# A helical minibinder against Rpo3, swap by swap

The binder covered a largely hydrophobic surface of Rpo3, a DNA-directed RNA polymerase subunit from Nanoarchaeota. There, the last helix of the target sequence lies beside a shorter helix and the N-terminal strands, with charged residues along the margins.

Target sequence: MVEISLLYKDTDKFAVDKDKKIHKMKLLIKDETAEFLNSLKRTIEEDVKVLSIEDVYIIDNDSPMWDEMLAHRLGLIVLNTPENIKENQEIKLYLEKDTKGYIYASDIKSDNKDVYPIYPETIIDYIEEGQKVKLEAIAILGNGRKHTKFVPAYVYYYRNATLKLEGDLEKKEIENLGLLNVSIKKGKIVVPKDKEYDRNFMDSIESASKGKIKVIPKNEFVFVLESYGQYSAEKIIIYALDEMEIKLRNLLNQLINN

Starting binder, 92 residues: DRDERERELQELGREINRYLRDRYGEAGEFRYDPSEPPEVQLRRFLVAFWILLIRLFRGFFGDGPEDEEERERLRRLARRLRRFLREFEDDR

Structure prediction before any mutation:
Amino acid sequence: MVEISLLYKDTDKFAVDKDKKIHKMKLLIKDETAEFLNSLKRTIEEDVKVLSIEDVYIIDNDSPMWDEMLAHRLGLIVLNTPENIKENQEIKLYLEKDTKGYIYASDIKSDNKDVYPIYPETIIDYIEEGQKVKLEAIAILGNGRKHTKFVPAYVYYYRNATLKLEGDLEKKEIENLGLLNVSIKKGKIVVPKDKEYDRNFMDSIESASKGKIKVIPKNEFVFVLESYGQYSAEKIIIYALDEMEIKLRNLLNQLINN
Amino acid sequence: DRDERERELQELGREINRYLRDRYGEAGEFRYDPSEPPEVQLRRFLVAFWILLIRLFRGFFGDGPEDEEERERLRRLARRLRRFLREFEDDR
């Protein structure tokens, strides 16, 4: 039976993240098909919408960076995406700088106070004394099918496994495991927390122990989502489920044909 | 027994239809029709199964109207449907 549990979550501590978004989430999903999880992953990557700068209107650009490159870099800025943005809403952004030095994402001003760069220290450009950059930009909701700048998260999943000690470790094998930060405490294999579900790492443990520690596959999946910061991780999943539900309902109506 | 499986399939189809109609109104209507090709029947039940999974995922995040008793009923319905889909594939 499908069962979902939370293995791990993390909040970003950046100063501009007022909502304390969940930036990384690991879910354990028992008794589920890879087909459903792959559909969820693809829906996050292709259909969930986030704000990104789409149009740039350069008023002044005295910098050595050409207009098209400047516009491209603006499009890559990760913007907080408030939940109340409407499908066709345009958010106006402004940048004006005439002092020598770097131009940062934090120099951007917005018509909407809830739309701001997640990474304020992102470098956009550099100008010398007497140079000016002035532009207006429009951010829109878009999805990853339109452009990779709209992809909201890094998503992957894999079948879970466990490690089982099936023999006595020699001193050298314990030392080699120690180089991987792996130890044995009262018969239990202790691994670094960020490596608990890493298949390549499990293979390294099996090799370092000369097969005395075995990798045992389980009937369950680990689903990992790392938000880029436009949304909290759980919101990305909910929005993906919304998109999937719409598609499935439409498909069901076609199959019923009445 | 084939007759027993058919009766169970009709019961399952009725329960799925009741849930989907309650959730989506007329747009969510589900109907089992034994006169249709087996591939169409399988696809209908698979689509319904994924909709139930979506509702269970939403429930885990606390997003939806279902209380814990309703979610448990959804789990039982999804379990029955999954078992049917596996048996259908095995018979093919």
């Amino acid at each position: 039976m499908v069962e979902i549990s939370l293995l791990y979550k993390d909040t970003d501590k950046f100063a501009v993240d007022k909502d304390k978004k969940i930036h990384k989430m690991k879910l354990l999903i028992k008794d589920e098909t890879a087909e459903f999880l792959n559909s969820l992953k693809r829906t996050i990557e292709e259909d969930v919408k986030v704000l990104s700068i789409e149009d740039v209107y350069i008023i002044d650009n005295d910098s050595p960076m050409w207009d098209e490159m400047l516009a491209h870099r603006l499009g890559l800025i990760v913007l907080n995406t408030p939940e109340n943005i409407k499908e066709n809403q345009e958010i106006k952004l402004y940048l004006e700088k005439d002092t020598k030095g770097y131009i940062y994402a934090s120099d951007i001003k917005s018509d909407n106070k809830d739309v701001y760069p997640i990474y304020p220290e992102t470098i956009i450009d550099y100008i010398e004394e007497g140079q000016k950059v002035k532009l207006e930009a429009i951010a829109i909701l878009g999805n990853g099918r339109k452009h990779t700048k709209f992809v909201p998260a890094y998503v992957y999943y894999y079948r879970n496994a466990t490690l089982k000690l099936e023999g006595d470790l020699e001193k050298k094998e314990i030392e080699n495991l120690g180089l991987l930060n792996v130890s044995i405490k009262k018969g239990k294999i202790v691994v670094p927390k960020d490596k608990e579900y890493d298949r390549n790492f499990m293979d390294s443990i099996e090799s370092a122990s000369k097969g005395k520690i075995k990798v045992i596959p389980k009937n369950e999946f680990v689903f990992v989502l790392e938000s880029y910061g436009q949304y909290s991780a759980e919101k990305i999943i909910i929005y993906a489920l919304d998109e999937m539900e719409i598609k499935l309902r439409n498909l069901l109506n076609q199959l019923i044909n009445n | 027994d084939r007759d027993e499986r058919e009766r169970e399939l009709q019961e399952l189809g009725r329960e799925i239809n009741r849930y989907l109609r309650d959730r989506y109104g007329e747009a969510g209507e589900f109907r089992y029709d034994p006169s249709e090709p087996p591939e169409v029947q399988l696809r209908r039940f698979l689509v319904a199964f994924w909709i139930l999974l979506i509702r269970l995922f939403r429930g885990f995040f606390g997003d939806g109207p279902e209380d814990e008793e309703e979610r448990e009923r959804l789990r039982r319905l999804a379990r029955r449907l999954r078992r049917f889909l596996r048996e259908f594939e095995d018979d093919r």

Binder helix 2 supplied most of the interface, flanked by helices 1 and 3. Every structure and outcome here came from computational prediction, with nothing measured at the bench. Each variant was compared with its parent, the best design up to that point, and all swaps were in the binder.

## 1. Positions 20, 24, 29 and 78

Swapping leucine 20 to lysine, tyrosine 24 to leucine, glutamate 29 to proline and alanine 78 to valine decreased predicted affinity. Tyr24 had hydrogen-bonded to target Glu245 and rested against Arg249, whereas Leu24, lacking a hydroxyl, kept only the Arg249 contact. Binder Arg55 also ended up near the like-charged target Arg249. Either change may have hurt, while the other swapped positions touched the target faintly or not at all.

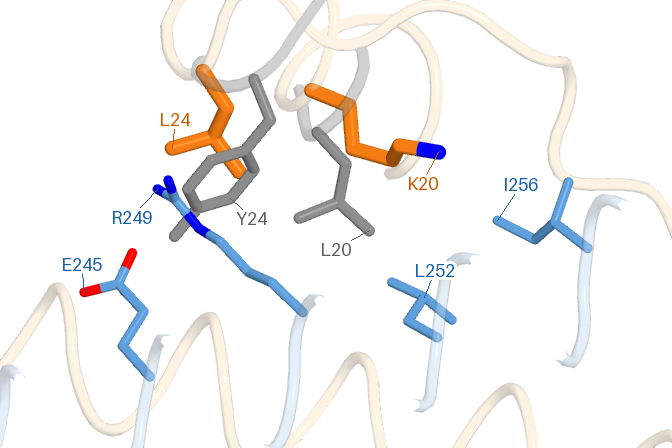
Tyrosine 24 to leucine and leucine 20 to lysine, with old side chains gray, new ones orange, and target Glu245, Arg249, Leu252 and Ile256 blue. Throughout, dashed lines are the polar contacts of just the one model drawn; some don't hold up in repeat predictions, and the text doesn't count them.

## 2. Positions 54 and 82

With isoleucine 54 to alanine and arginine 82 to phenylalanine, predicted affinity was far lower. Ile54 had sat among target Phe36, Leu241, Met244 and Glu245, and Arg82 had formed a salt bridge with target Asp31. The variant could not be placed reliably, so a central cavity and a lost charge pair were only inferred causes.

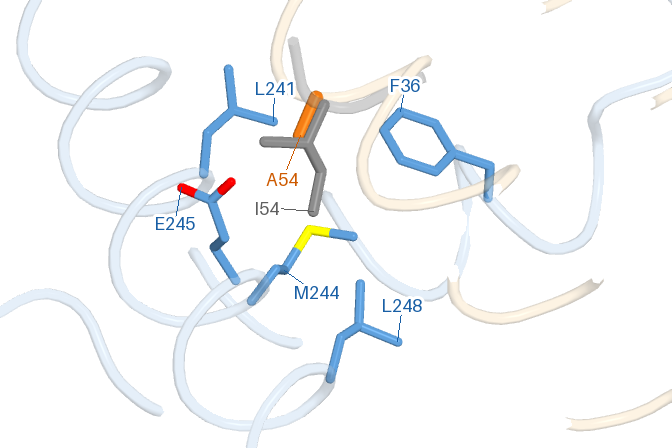
Isoleucine 54 to alanine, beside target Phe36, Leu241 and Met244.

## 3. Positions 30, 58, 78 and 79

Phenylalanine 30 to leucine, arginine 58 to alanine, alanine 78 to aspartate and arginine 79 to tyrosine were together strongly disfavored by the calculation. Arg58 had paired with target Asp242 and Glu245, which alanine cannot do. Phe30 and Arg79 had touched target Leu252 and Met1, respectively. Losing the salt bridges was a plausible cause, though no dependable complex emerged.

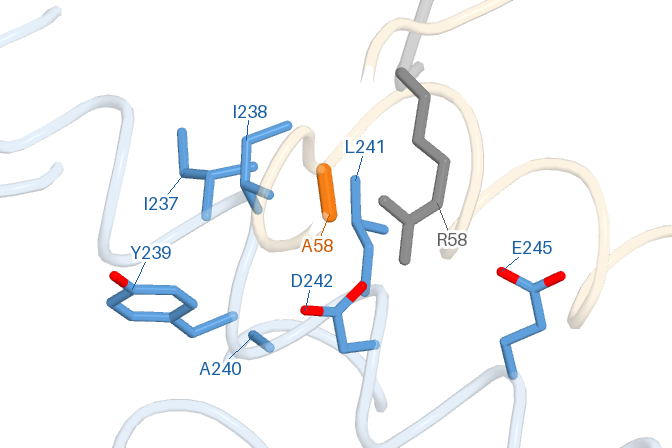
Arginine 58 to alanine, overlaid on the parent's pose near target Leu241, Asp242 and Glu245.

## 4. Positions 29, 47, 51 and 54

A variant carrying glutamate 29 to lysine, valine 47 to alanine, isoleucine 51 to threonine and isoleucine 54 to glutamine was expected to be a much weaker binder. The parent's Val47, Ile51 and Ile54 had covered a nonpolar stripe running from target Leu241 to Leu252. Smaller or more polar side chains probably covered it poorly, but their placement was uncertain.

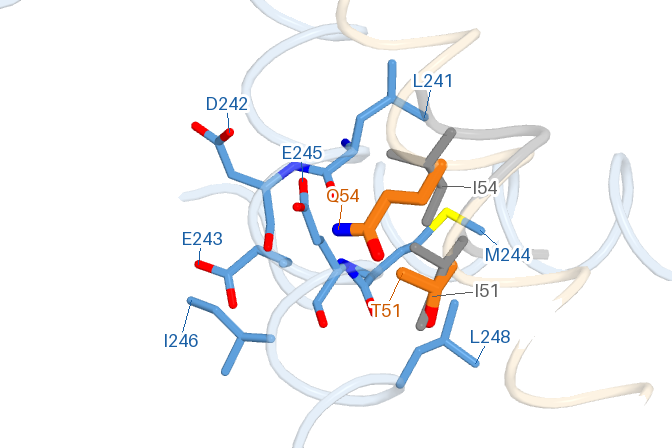
Isoleucine 54 to glutamine and isoleucine 51 to threonine, overlaid on the parent's pose near target Leu241, Met244 and Leu248.

## 5. Positions 50 and 51

Tryptophan 50 to phenylalanine with isoleucine 51 to glutamate sharply decreased predicted affinity. Trp50 had spanned both target helices, from Phe36 to Met244 and Leu248, and Ile51 had also leaned on target Leu248. The model settled on no trustworthy arrangement. A carboxylate against that leucine seemed the likelier problem, since burying a charge is costly.

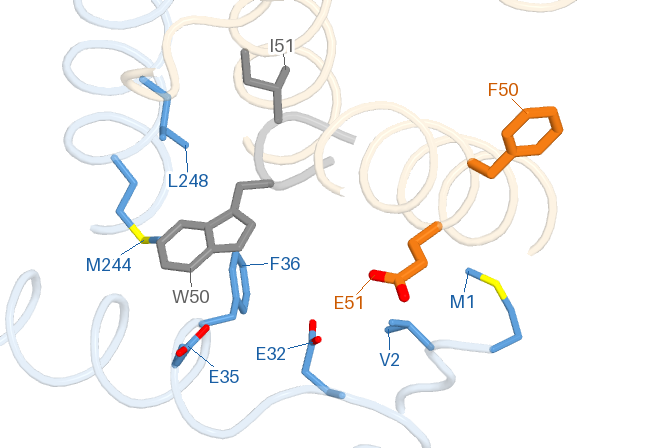
Tryptophan 50 to phenylalanine and isoleucine 51 to glutamate, overlaid on the parent's pose near target Phe36, Met244 and Leu248.

## 6. Positions 30, 60, 82 and 86

After phenylalanine 30 to tyrosine, phenylalanine 60 to glutamate, arginine 82 to valine and arginine 86 to tyrosine, predicted affinity was much lower. Phe60 had lain across target Ile4, Ser5, Leu6 and Leu27, a mostly greasy strand surface ill suited to glutamate. Val82 could not replace the salt bridge to target Asp31. Without a reliable structure, both explanations remained tentative.

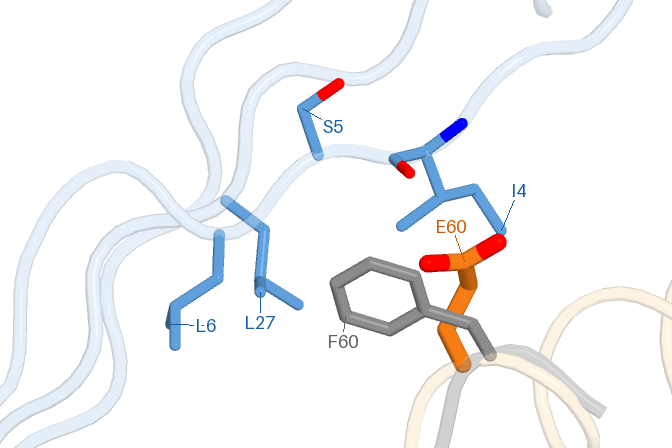
Phenylalanine 60 to glutamate, beside target Ile4, Ser5, Leu6 and Leu27.

## 7. Positions 44, 50, 54 and 63

Arginine 44 to isoleucine, tryptophan 50 to valine, isoleucine 54 to histidine and aspartate 63 to leucine were disfavored as a set by the calculation. The binder shifted on the target. Ile44 lacked the arginine's hydrogen bond to the backbone of target Leu255, and neither Val50 nor His54 reached target Phe36. A new hydrogen bond from His54 to target Asp242 and a salt bridge from Glu29 to target Arg249 apparently did not compensate.

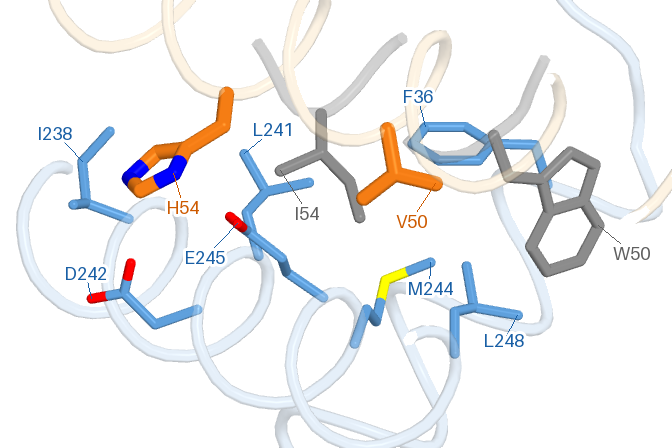
Tryptophan 50 to valine and isoleucine 54 to histidine, with target Phe36, Asp242 and Leu248.

## 8. Positions 50 and 61

Tryptophan 50 to asparagine and phenylalanine 61 to leucine increased predicted affinity. Asn50 retained only target Leu248 from the tryptophan's broad footprint. Leu61 kept target Ile237 but gave up Met25, Glu234 and Ile238. Meanwhile, binder Phe57 gained target Leu27 and Ile237, so smaller neighbors may have let it seat better, although the contacts did not fully explain the gain. This variant became the parent.

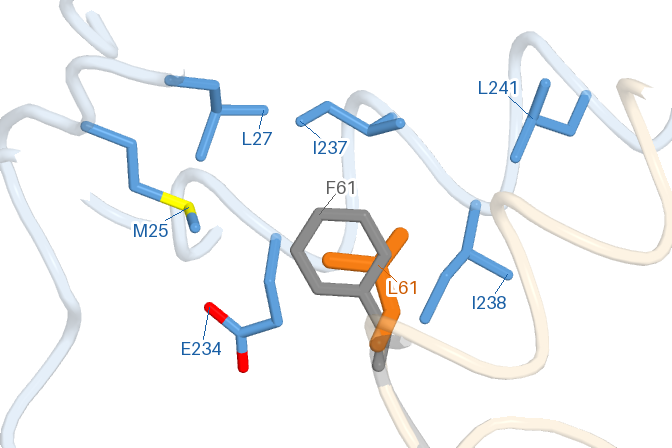
Phenylalanine 61 to leucine, among target Met25, Glu234, Ile237 and Ile238.

## 9. Positions 29 and 54

Glutamate 29 to leucine plus isoleucine 54 to proline gave a far lower predicted affinity. Glu29 had touched target Ile256 at the rim, while Ile54 had occupied the center, against target Phe36 and Leu241. Proline lacks a backbone amide hydrogen and probably disturbed helix 2. The binding geometry was unresolved.

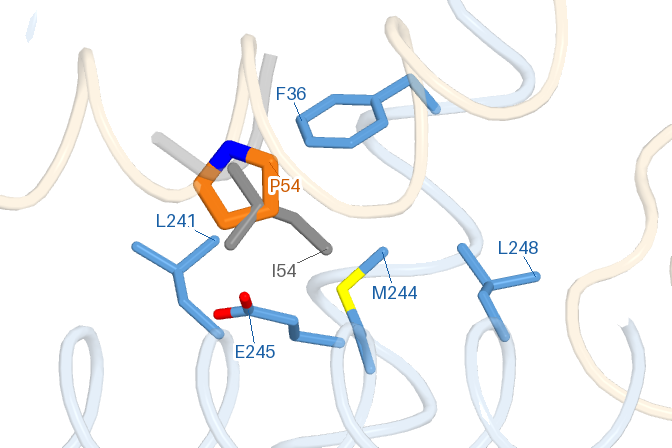
Isoleucine 54 to proline, facing target Phe36, Leu241 and Met244.

## 10. Positions 47 and 51

Valine 47 to threonine and isoleucine 51 to leucine were favored by the calculation. Threonine, close to valine in shape, kept target Leu248, Leu251 and Leu252. Leu51 held target Leu248 and added Glu245, perhaps because it branches farther from the backbone. On helix 3, Arg82 gained a hydrogen bond to the backbone of target Glu32, and Arg86 a salt bridge to target Asp31. Both swaps were carried forward.

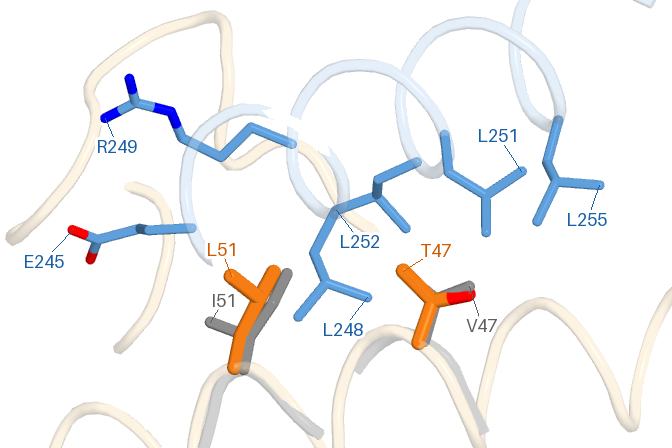
Valine 47 to threonine and isoleucine 51 to leucine, along target Glu245, Leu248, Leu251 and Leu252.

## 11. Positions 26, 46, 66 and 79

With glutamate 26 to methionine, leucine 46 to threonine, glutamate 66 to leucine and arginine 79 to glutamate, the design was expected to be a stronger binder. Glu26 had only grazed target Asn253, but Met26 lay against Arg249 and Leu252. Binder Leu20 and Phe30 gained target Leu252 and Ile256, respectively, though some nearby contacts lapsed.

Glu79 hydrogen-bonded to the backbone of target Met1, despite sitting near the like-charged Asp31. Thr46 hardly met the target, and Leu66 made no lasting contact. Better nonpolar cover around target Leu252 may have helped, but no swap was tested alone. All four entered the parent.

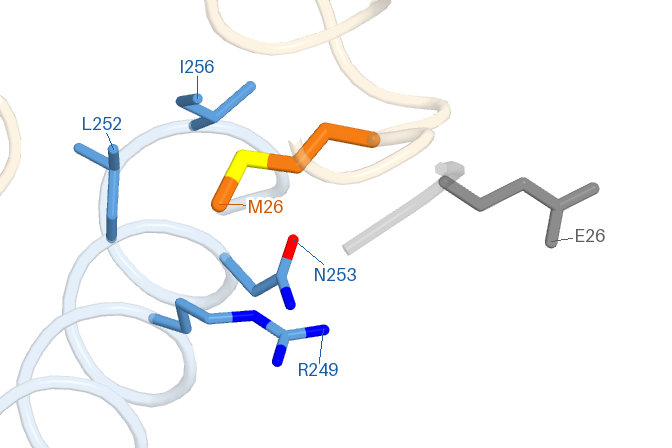
Glutamate 26 to methionine, near target Arg249, Leu252, Asn253 and Ile256.

## 12. Positions 26, 29, 30 and 82

Methionine 26 to glycine, glutamate 29 to tyrosine, phenylalanine 30 to tyrosine and arginine 82 to phenylalanine greatly decreased predicted affinity. Binder positions 20, 26 and 30 all let go of target Leu252, although Tyr29 reached it. Phe82 rested on target Asp31 and Glu32 without the arginine's hydrogen bond, and binder Arg86 lost its salt bridge. Both flanks of the interface seemed to suffer.

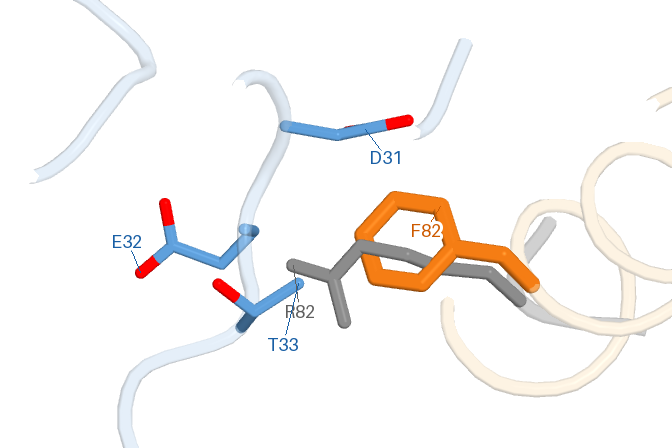
Arginine 82 to phenylalanine, beside target Asp31, Glu32 and Thr33.

## 13. Positions 20, 53, 61 and 63

For leucine 20 to isoleucine, leucine 53 to methionine, leucine 61 to phenylalanine and aspartate 63 to asparagine, predicted affinity was lower. Met53 added target Thr33, Phe61 added target Met25, Leu27 and Glu234, and Asn63 removed a negative charge near target Asp242. However, Ile20 left target Leu252, and binder Tyr24 and Arg44 lost their hydrogen bonds. Those losses may have outweighed the extra packing.

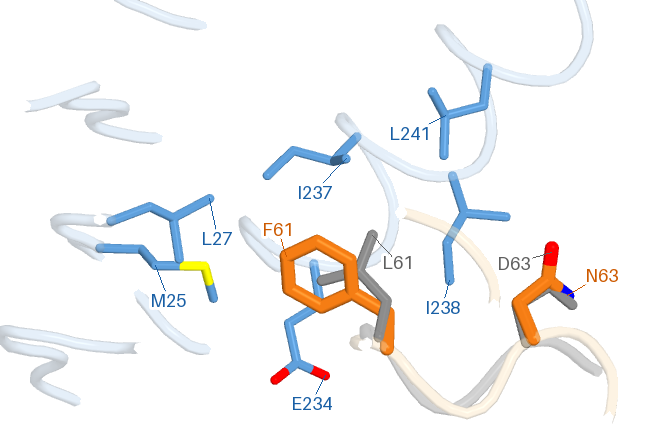
Leucine 61 to phenylalanine and aspartate 63 to asparagine, with target Met25, Leu27, Ile237 and Ile238.

## 14. Positions 20 and 50

Leucine 20 to valine with asparagine 50 to leucine was expected to make a weaker binder. Val20 still touched target Leu252, and Leu50 met target Phe36 and Leu248, as Asn50 did in this parent. Local contacts therefore did not explain the result. Farther away, binder Arg82 and Arg86 lost their polar links to target Glu32 and Asp31.

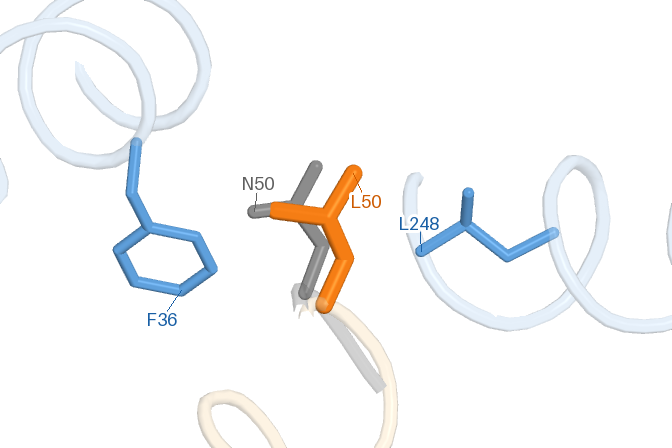
Asparagine 50 to leucine, near target Phe36 and Leu248.

## 15. Positions 20, 43, 57 and 61

The combination of leucine 20 to valine, arginine 43 to isoleucine, phenylalanine 57 to proline and leucine 61 to glutamine was heavily disfavored by the calculation. Phe57 had filled a pocket lined by target Ile4, Ile29, Phe36, Leu40 and Leu241, and the other three had touched nonpolar residues of the target's last helix. No credible placement was found, but proline likely emptied the pocket and strained helix 2.

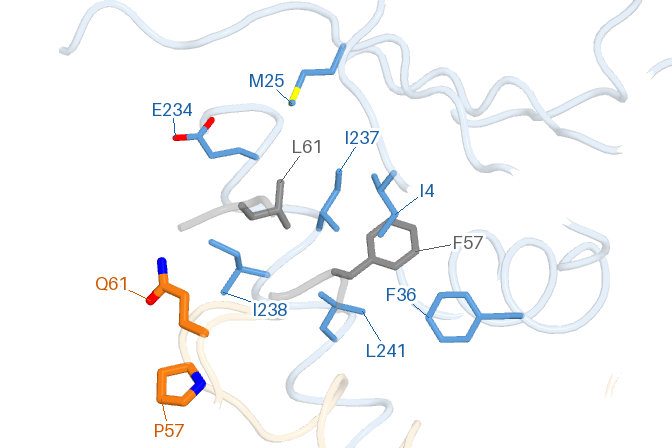
Phenylalanine 57 to proline and leucine 61 to glutamine, overlaid on the parent's pose near target Ile4, Phe36, Ile237 and Leu241.

## The resulting design

Variant 11 was the best overall, combining the swaps of variants 8, 10 and 11. Its interface was modelled with confidence, and its predicted affinity was far higher than that of the starting binder.

Final sequence: DRDERERELQELGREINRYLRDRYGMAGEFRYDPSEPPEVQLRRFTTAFNLLLIRLFRGFLGDGPLDEEERERLRRLAERLRRFLREFEDDR

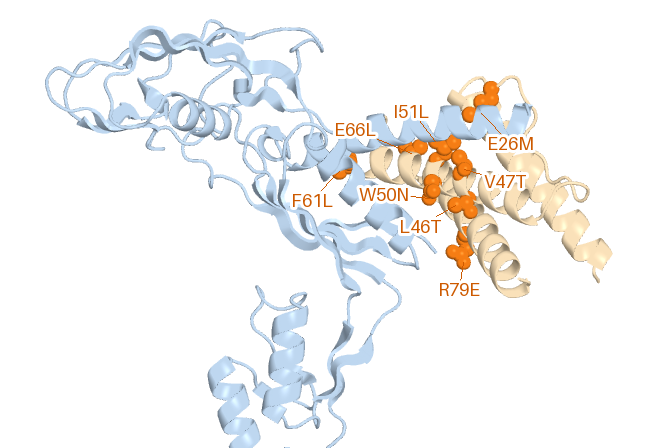
The final complex, with the target pale blue, the binder pale orange, and side chains that differ from the start as orange spheres.

## What this target wants from a binder

The predictions favored an unbroken helix 2 with a hydrophobic face: Leu51 and Ile54 against the target's last helix, Phe57 in the pocket beside target Phe36, and Phe60 over the strands. More bulk was not always better, since the best design carried modest side chains in Thr47, Asn50 and Leu61.

At the margins, the predictions favored nonpolar Leu20, Met26 and Phe30 around target Leu252. They also favored polar partners for the target's acids: Arg58 for Asp242 and Glu245, Tyr24 for Glu245, and Arg82 and Arg86 for the loop bearing Asp31 and Glu32.

Disfavored variants put proline in helix 2, glutamate at binder position 51 or 60, or a small or polar residue at 54, or they replaced Leu20, Arg58 or Arg82. Because every variant combined swaps, these preferences for individual positions remained inferences.